Fitting a minibinder to a dienelactone hydrolase domain

How can a small protein hold on to a surface where acidic side chains, hydrophobic patches and exposed backbone lie side by side? Each asks for different chemistry. That was the problem posed to a 63-residue minibinder by this site on a dienelactone hydrolase domain-containing protein from Actinomycetes. Every structure and outcome described here came from a model's predictions, not from an experiment.

The target sequence was: MGGTIEAAEVHHHGHGPANRRRRVVRTSAPLLVRHPAGRVRGAVLVLHGAAGLDEPVENCCRTLASCGYVTVAPLFYYETGGHTFGPDKADAAFAALALSDLEADLAGALDYLGARLGMPRHRVAAAGFGAAAHLAELAAVDLAAALGPEPPPWPGAPEFDPHAPDRLVLPAGPSASDDLVRFLDAASSP

The starting binder, which the model could not place with confidence, was: MSEFFGTEAGKEFKKRFQEKKKKLFKERPDLSDQQQRFFLRKIFFKLRREMGLAVYLSSFSKT

The first variant put asparagine in place of the binder's Ser58 and aspartate in place of Ser59, and it was a poorer predicted binder. Neither version of this tail loop gave a reliable pose, so contacts could not explain the difference. The start remained the incumbent, the best design so far.

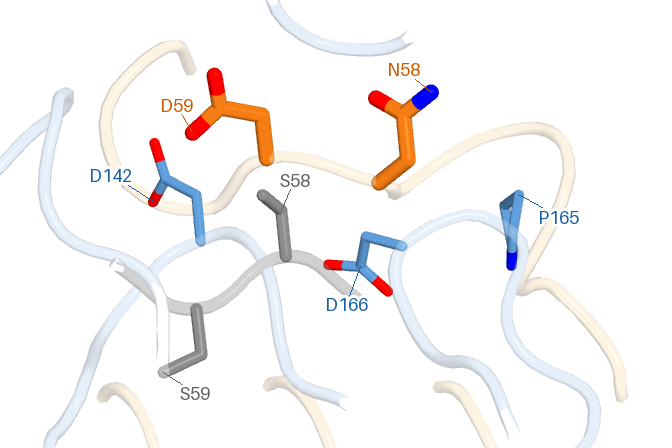
Asn58 and Asp59 with target Asp142, Pro165 and Asp166, the old binder laid onto the new pose; in close-ups, old side chains are gray, new ones orange and target residues blue. In every panel, a dashed line is a polar contact in that particular model; only those that persist from model to model count as bonds in the text.

Glutamate in place of Leu57, with proline in place of Ser59, brought a large predicted gain. The binder now had a credible pose, although Glu57 made no lasting contact and Pro59 only grazed target Glu58. Perhaps proline restricted the loop, or glutamate suited solvent better than leucine, but the two were not tested separately. This variant became the incumbent.

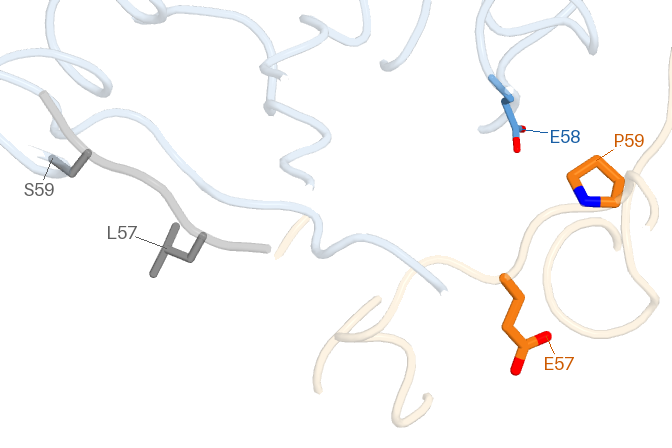
Glu57 and Pro59 with target Glu58, the old binder laid onto the new pose.

With histidine in place of Arg37, in the second helix, predicted affinity decreased sharply. The arginine had formed salt bridges with target Glu79, Asp101 and Asp105, and without it the pose became uncertain. Histidine, shorter and mostly neutral, probably could not serve that acidic cluster.

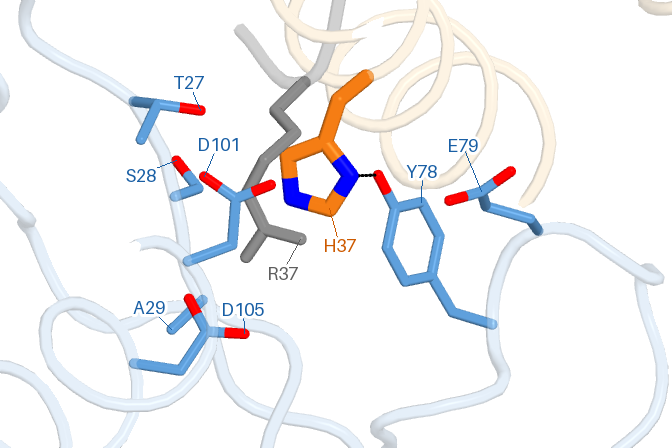
The change to His37, with target Tyr78, Glu79, Asp101 and Asp105.

Glutamate in place of Phe60, in the tail, was far inferior by the score. The ring had rested against target Asp54, Glu55 and Glu58, and the variant had no dependable placement. In that arrangement, a carboxylate would plausibly have lost the packing and met repulsion.

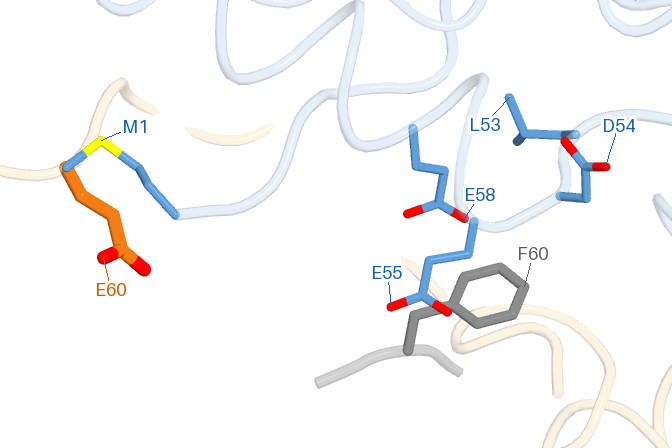
Glu60 with target Asp54, Glu55 and Glu58, the variant laid onto the earlier pose.

Tyrosine in place of Arg37 and proline in place of Leu40 together gave a large predicted loss. The model could no longer settle on a pose. Tyrosine could not replace the salt bridges, while proline removed a leucine that had leaned on target Glu79 and may have distorted the second helix. Either might have sufficed.

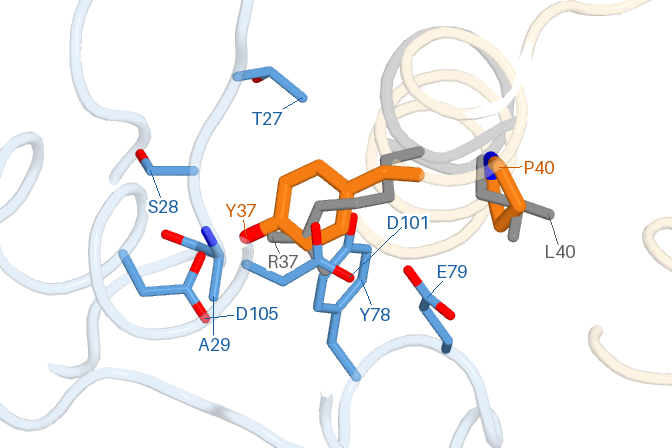
Tyr37 and Pro40 with target Glu79, Asp101 and Asp105, the variant laid onto the earlier pose.

Methionine in place of Tyr56 made a poorer predicted binder. This loop tyrosine had contacted target Ile5, Leu32 and Leu53, hydrogen-bonded to Glu58 and paired its backbone with Gly3. In a shifted pose, methionine lay against only Thr4. The binder's Ser2 and Glu3 gained polar contacts, but these apparently did not make up for the ring, its hydroxyl and contacts lost elsewhere.

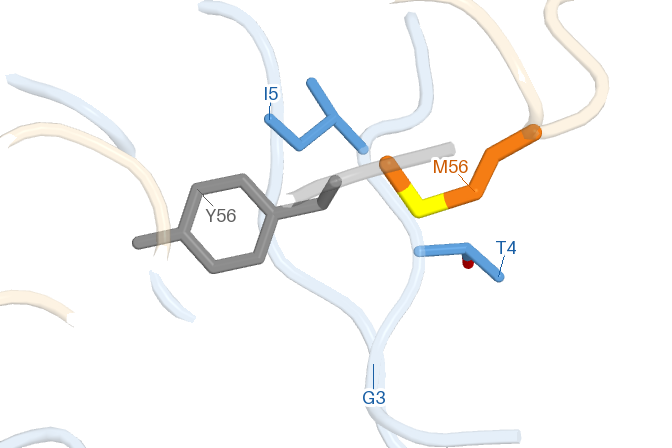
Met56 with target Gly3, Thr4 and Ile5, the old binder laid onto the new pose.

The next variant carried serine in place of Glu50, proline in place of Tyr56 and phenylalanine in place of Lys62, and predicted affinity decreased steeply. No convincing pose remained. Of the residues replaced, only Tyr56 had held the target steadily, making it the likeliest cause: proline has neither its aromatic ring nor a backbone NH.

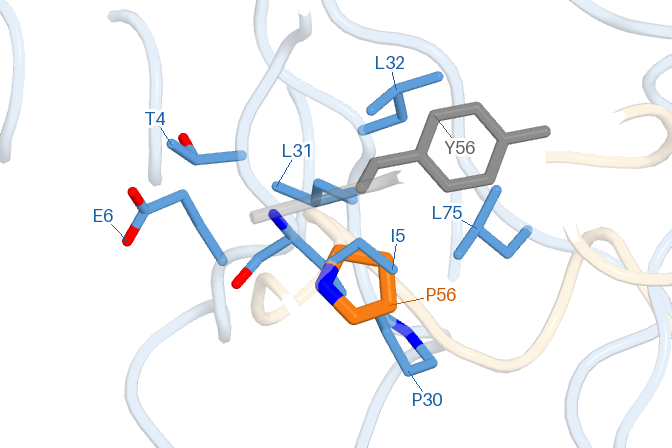
Pro56 with target Ile5, Leu32 and Leu75, the variant laid onto the earlier pose.

Leucine in place of both Lys21 and Arg37, with proline in place of Arg41, produced a much poorer predicted binder. Lys21, in the first helix, had hydrogen-bonded to the backbone of target Glu79, and Arg41 to that of Ala8. Those bonds and the Arg37 salt bridges were given up at once, so the unresolved pose could not be blamed on any single change.

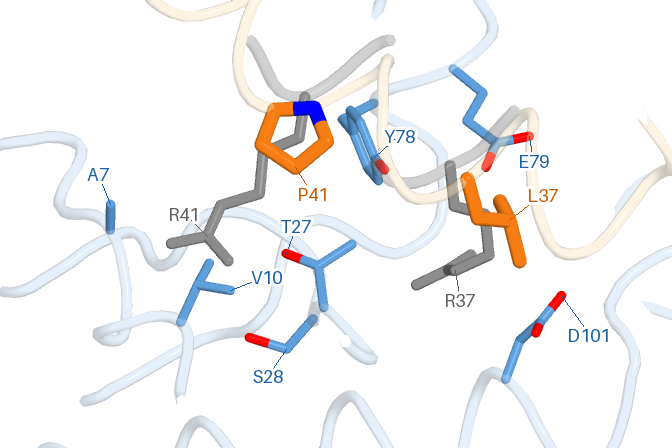
Leu37 and Pro41 with target Thr27, Glu79 and Asp101, the variant laid onto the earlier pose.

Glutamate in place of Phe60, now paired with proline in place of Ser61, was a heavy predicted loss. Ser61 had only brushed target Arg62. The placement was again unreliable, as with Glu60 alone, so the proline offered no rescue.

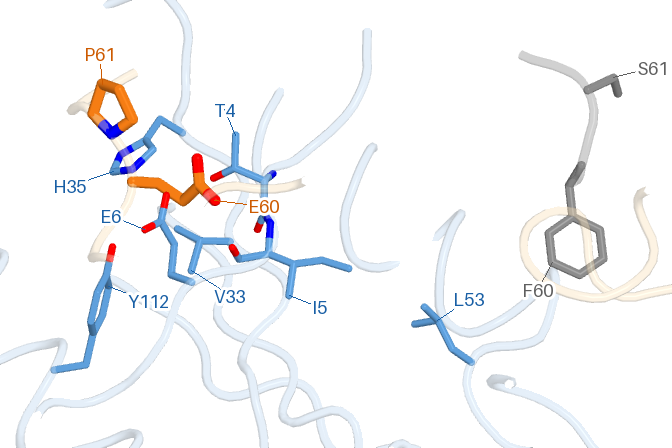
Glu60 and Pro61 with target Val33, Leu53 and Tyr112, the variant laid onto the earlier pose.

Leucine in place of Met1, threonine in place of Phe17 and tyrosine in place of Phe45 left the design far inferior by the score. Met1 had scarcely reached the target. Phe17, in the first helix, had covered target Glu79, Thr80 and Gly81, while Phe45, in the second, had met Ile5, Glu6, Ala7 and Pro30. Shrinking one ring or adding a hydroxyl to the other could have cost the variant its defined pose.

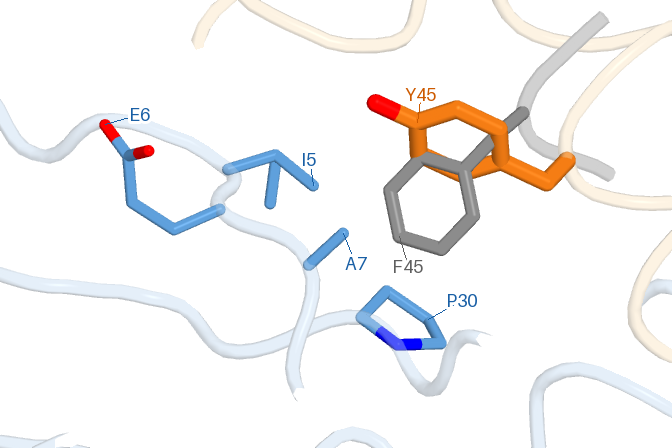
The change to Tyr45, with target Ile5, Glu6, Ala7 and Pro30.

With histidine in place of Phe13, isoleucine in place of Phe45 and glutamate in place of Phe60, predicted affinity increased. His13 lost the old contact with target Gly81, Ile45 kept Ala7 and Pro30, and Glu60 had no persistent partner. The pose shifted: the binder's Tyr56 left target Gly3, Ile5 and Leu32, its Ser2 hydrogen-bonded to target Glu58, and its Glu3 formed a salt bridge with target Arg34. The rearrangement may explain why Glu60 was now tolerated, though no one change could be credited. All three passed into the new incumbent.

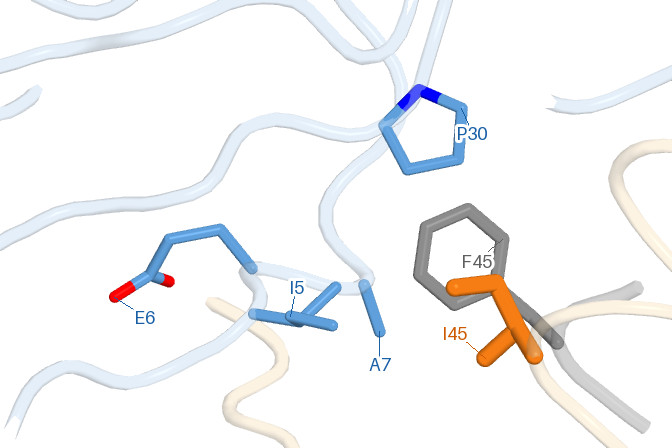
The change to Ile45, with target Ile5, Glu6, Ala7 and Pro30.

Aspartate in place of Gly10, in the first helix, yielded a better predicted binder. Glycine had made no regular contact, and aspartate only skimmed target His83. As the pose moved, the binder's Phe4 met target Glu58, His13 hydrogen-bonded to the backbone of Gly81, and Gln34 bonded to Thr27, while a few other contacts lapsed. The benefit was probably indirect, perhaps from a steadier helix without the flexible glycine. This variant took over as incumbent.

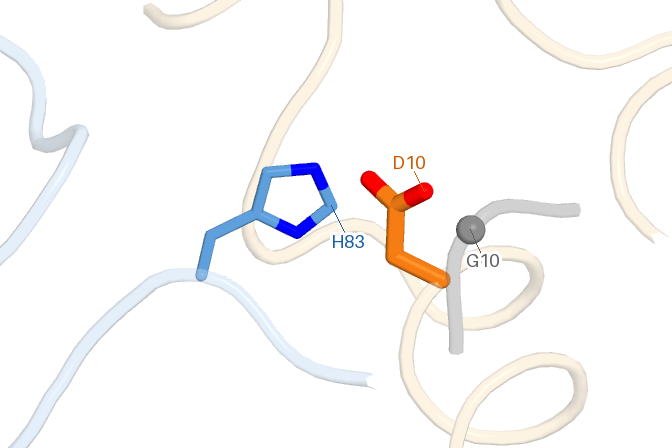
The change to Asp10, with target His83.

Aspartate in place of Phe38, in the second helix, caused a large predicted loss. The ring had lain against target Thr27, whereas the carboxylate ended up near target Asp101, and the binder's Gln34 lost its hydrogen bonds to Thr27 as the pose shifted. Lost packing and charge repulsion probably both contributed.

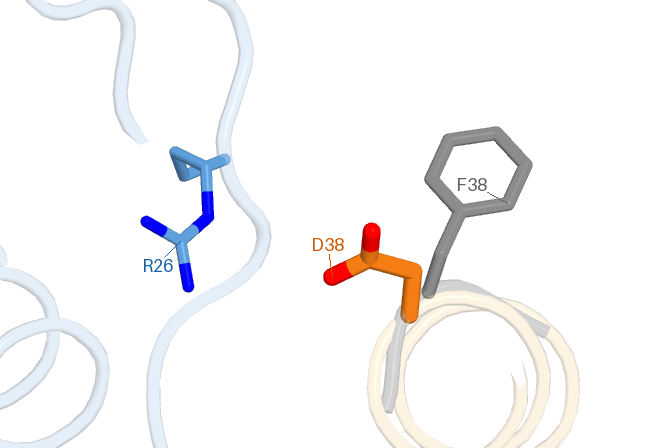
Asp38 with target Arg26, the old binder laid onto the new pose.

Proline in place of Leu40, this time alone, was markedly inferior by the score. Leucine's contact with target Glu79 dwindled to a light touch on Tyr78 and Glu79, and the binder's Pro59 slipped off target Ser28 and Ala29. Proline cannot donate a helical hydrogen bond, so it may have disturbed the helix that presents Arg37.

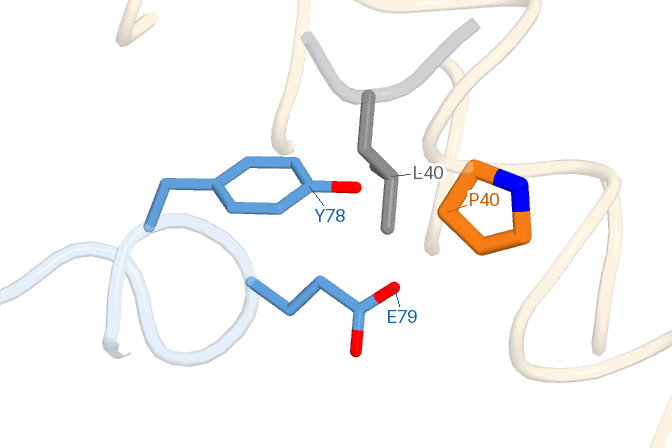
The change to Pro40, with target Tyr78 and Glu79.

Isoleucine in place of Met1, valine in place of Phe38 and threonine in place of Tyr56 decreased predicted affinity greatly. Position 1 stayed peripheral, and valine only grazed target Val25 and Thr27. Tyr56 had by then settled against target Pro30, Leu31, Leu32 and Leu75, with a hydrogen bond to His83, whereas threonine hardly reached Thr4 in the altered pose. Losing two aromatic rings was the likely cause, though their shares were unknown.

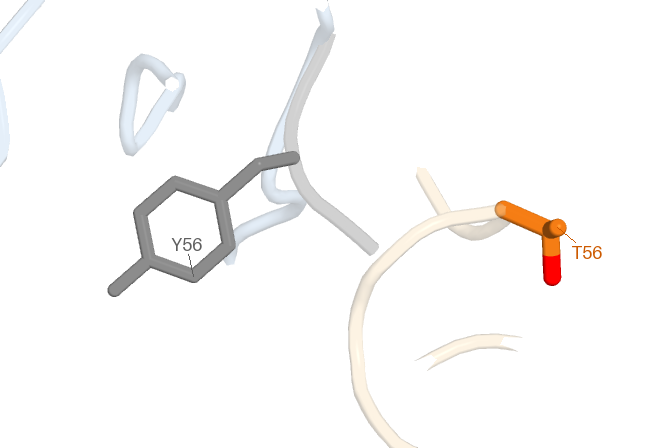
Thr56, with the old binder laid onto the new pose and no target residue close enough to be drawn.

The best design overall was therefore the Asp10 variant, which also carried His13, Ile45, Glu57, Pro59 and Glu60. It was a far better predicted binder than the start, with a confidently modelled interface.

Its sequence was: MSEFFGTEADKEHKKRFQEKKKKLFKERPDLSDQQQRFFLRKIFIKLRREMGLAVYESPESKT

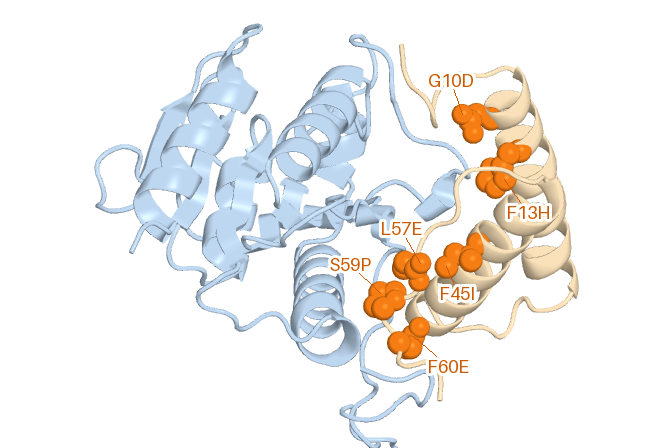
The final complex, with the target pale blue, the binder pale orange and side chains that differ from the start as orange spheres.

What, then, did this target want? The predictions favored a long, positive side chain at binder position 37, where arginine bridged target Glu79, Asp101 and Asp105. Beside it they favored Phe38 against target Thr27 and helix-friendly Leu40 against Glu79. They also favored tyrosine at 56, offering a ring to the hydrophobic patch around target Leu32 and a hydroxyl to His83.

Other positions supported the modelled interface without being tested singly. The binder's Phe17, Phe44 and Ile45 supplied nonpolar surface around target Pro30 and the stretch from Tyr78 to Gly81, while its Lys21, Gln34 and Arg41 hydrogen-bonded to exposed target backbone. In the tail, Glu57 came to pair its backbone with target Leu31, and Pro59 nestled against Ser28 and Ala29. Away from the main contacts, aspartate was preferred to glycine at 10.

The predictions argued against removing the charge at 37, placing an acid at 38, putting proline into the second helix and giving up the ring at 56. Glutamate at 60 was accepted only with companion changes and a shifted pose, so a preference seen in one arrangement needed checking in the next.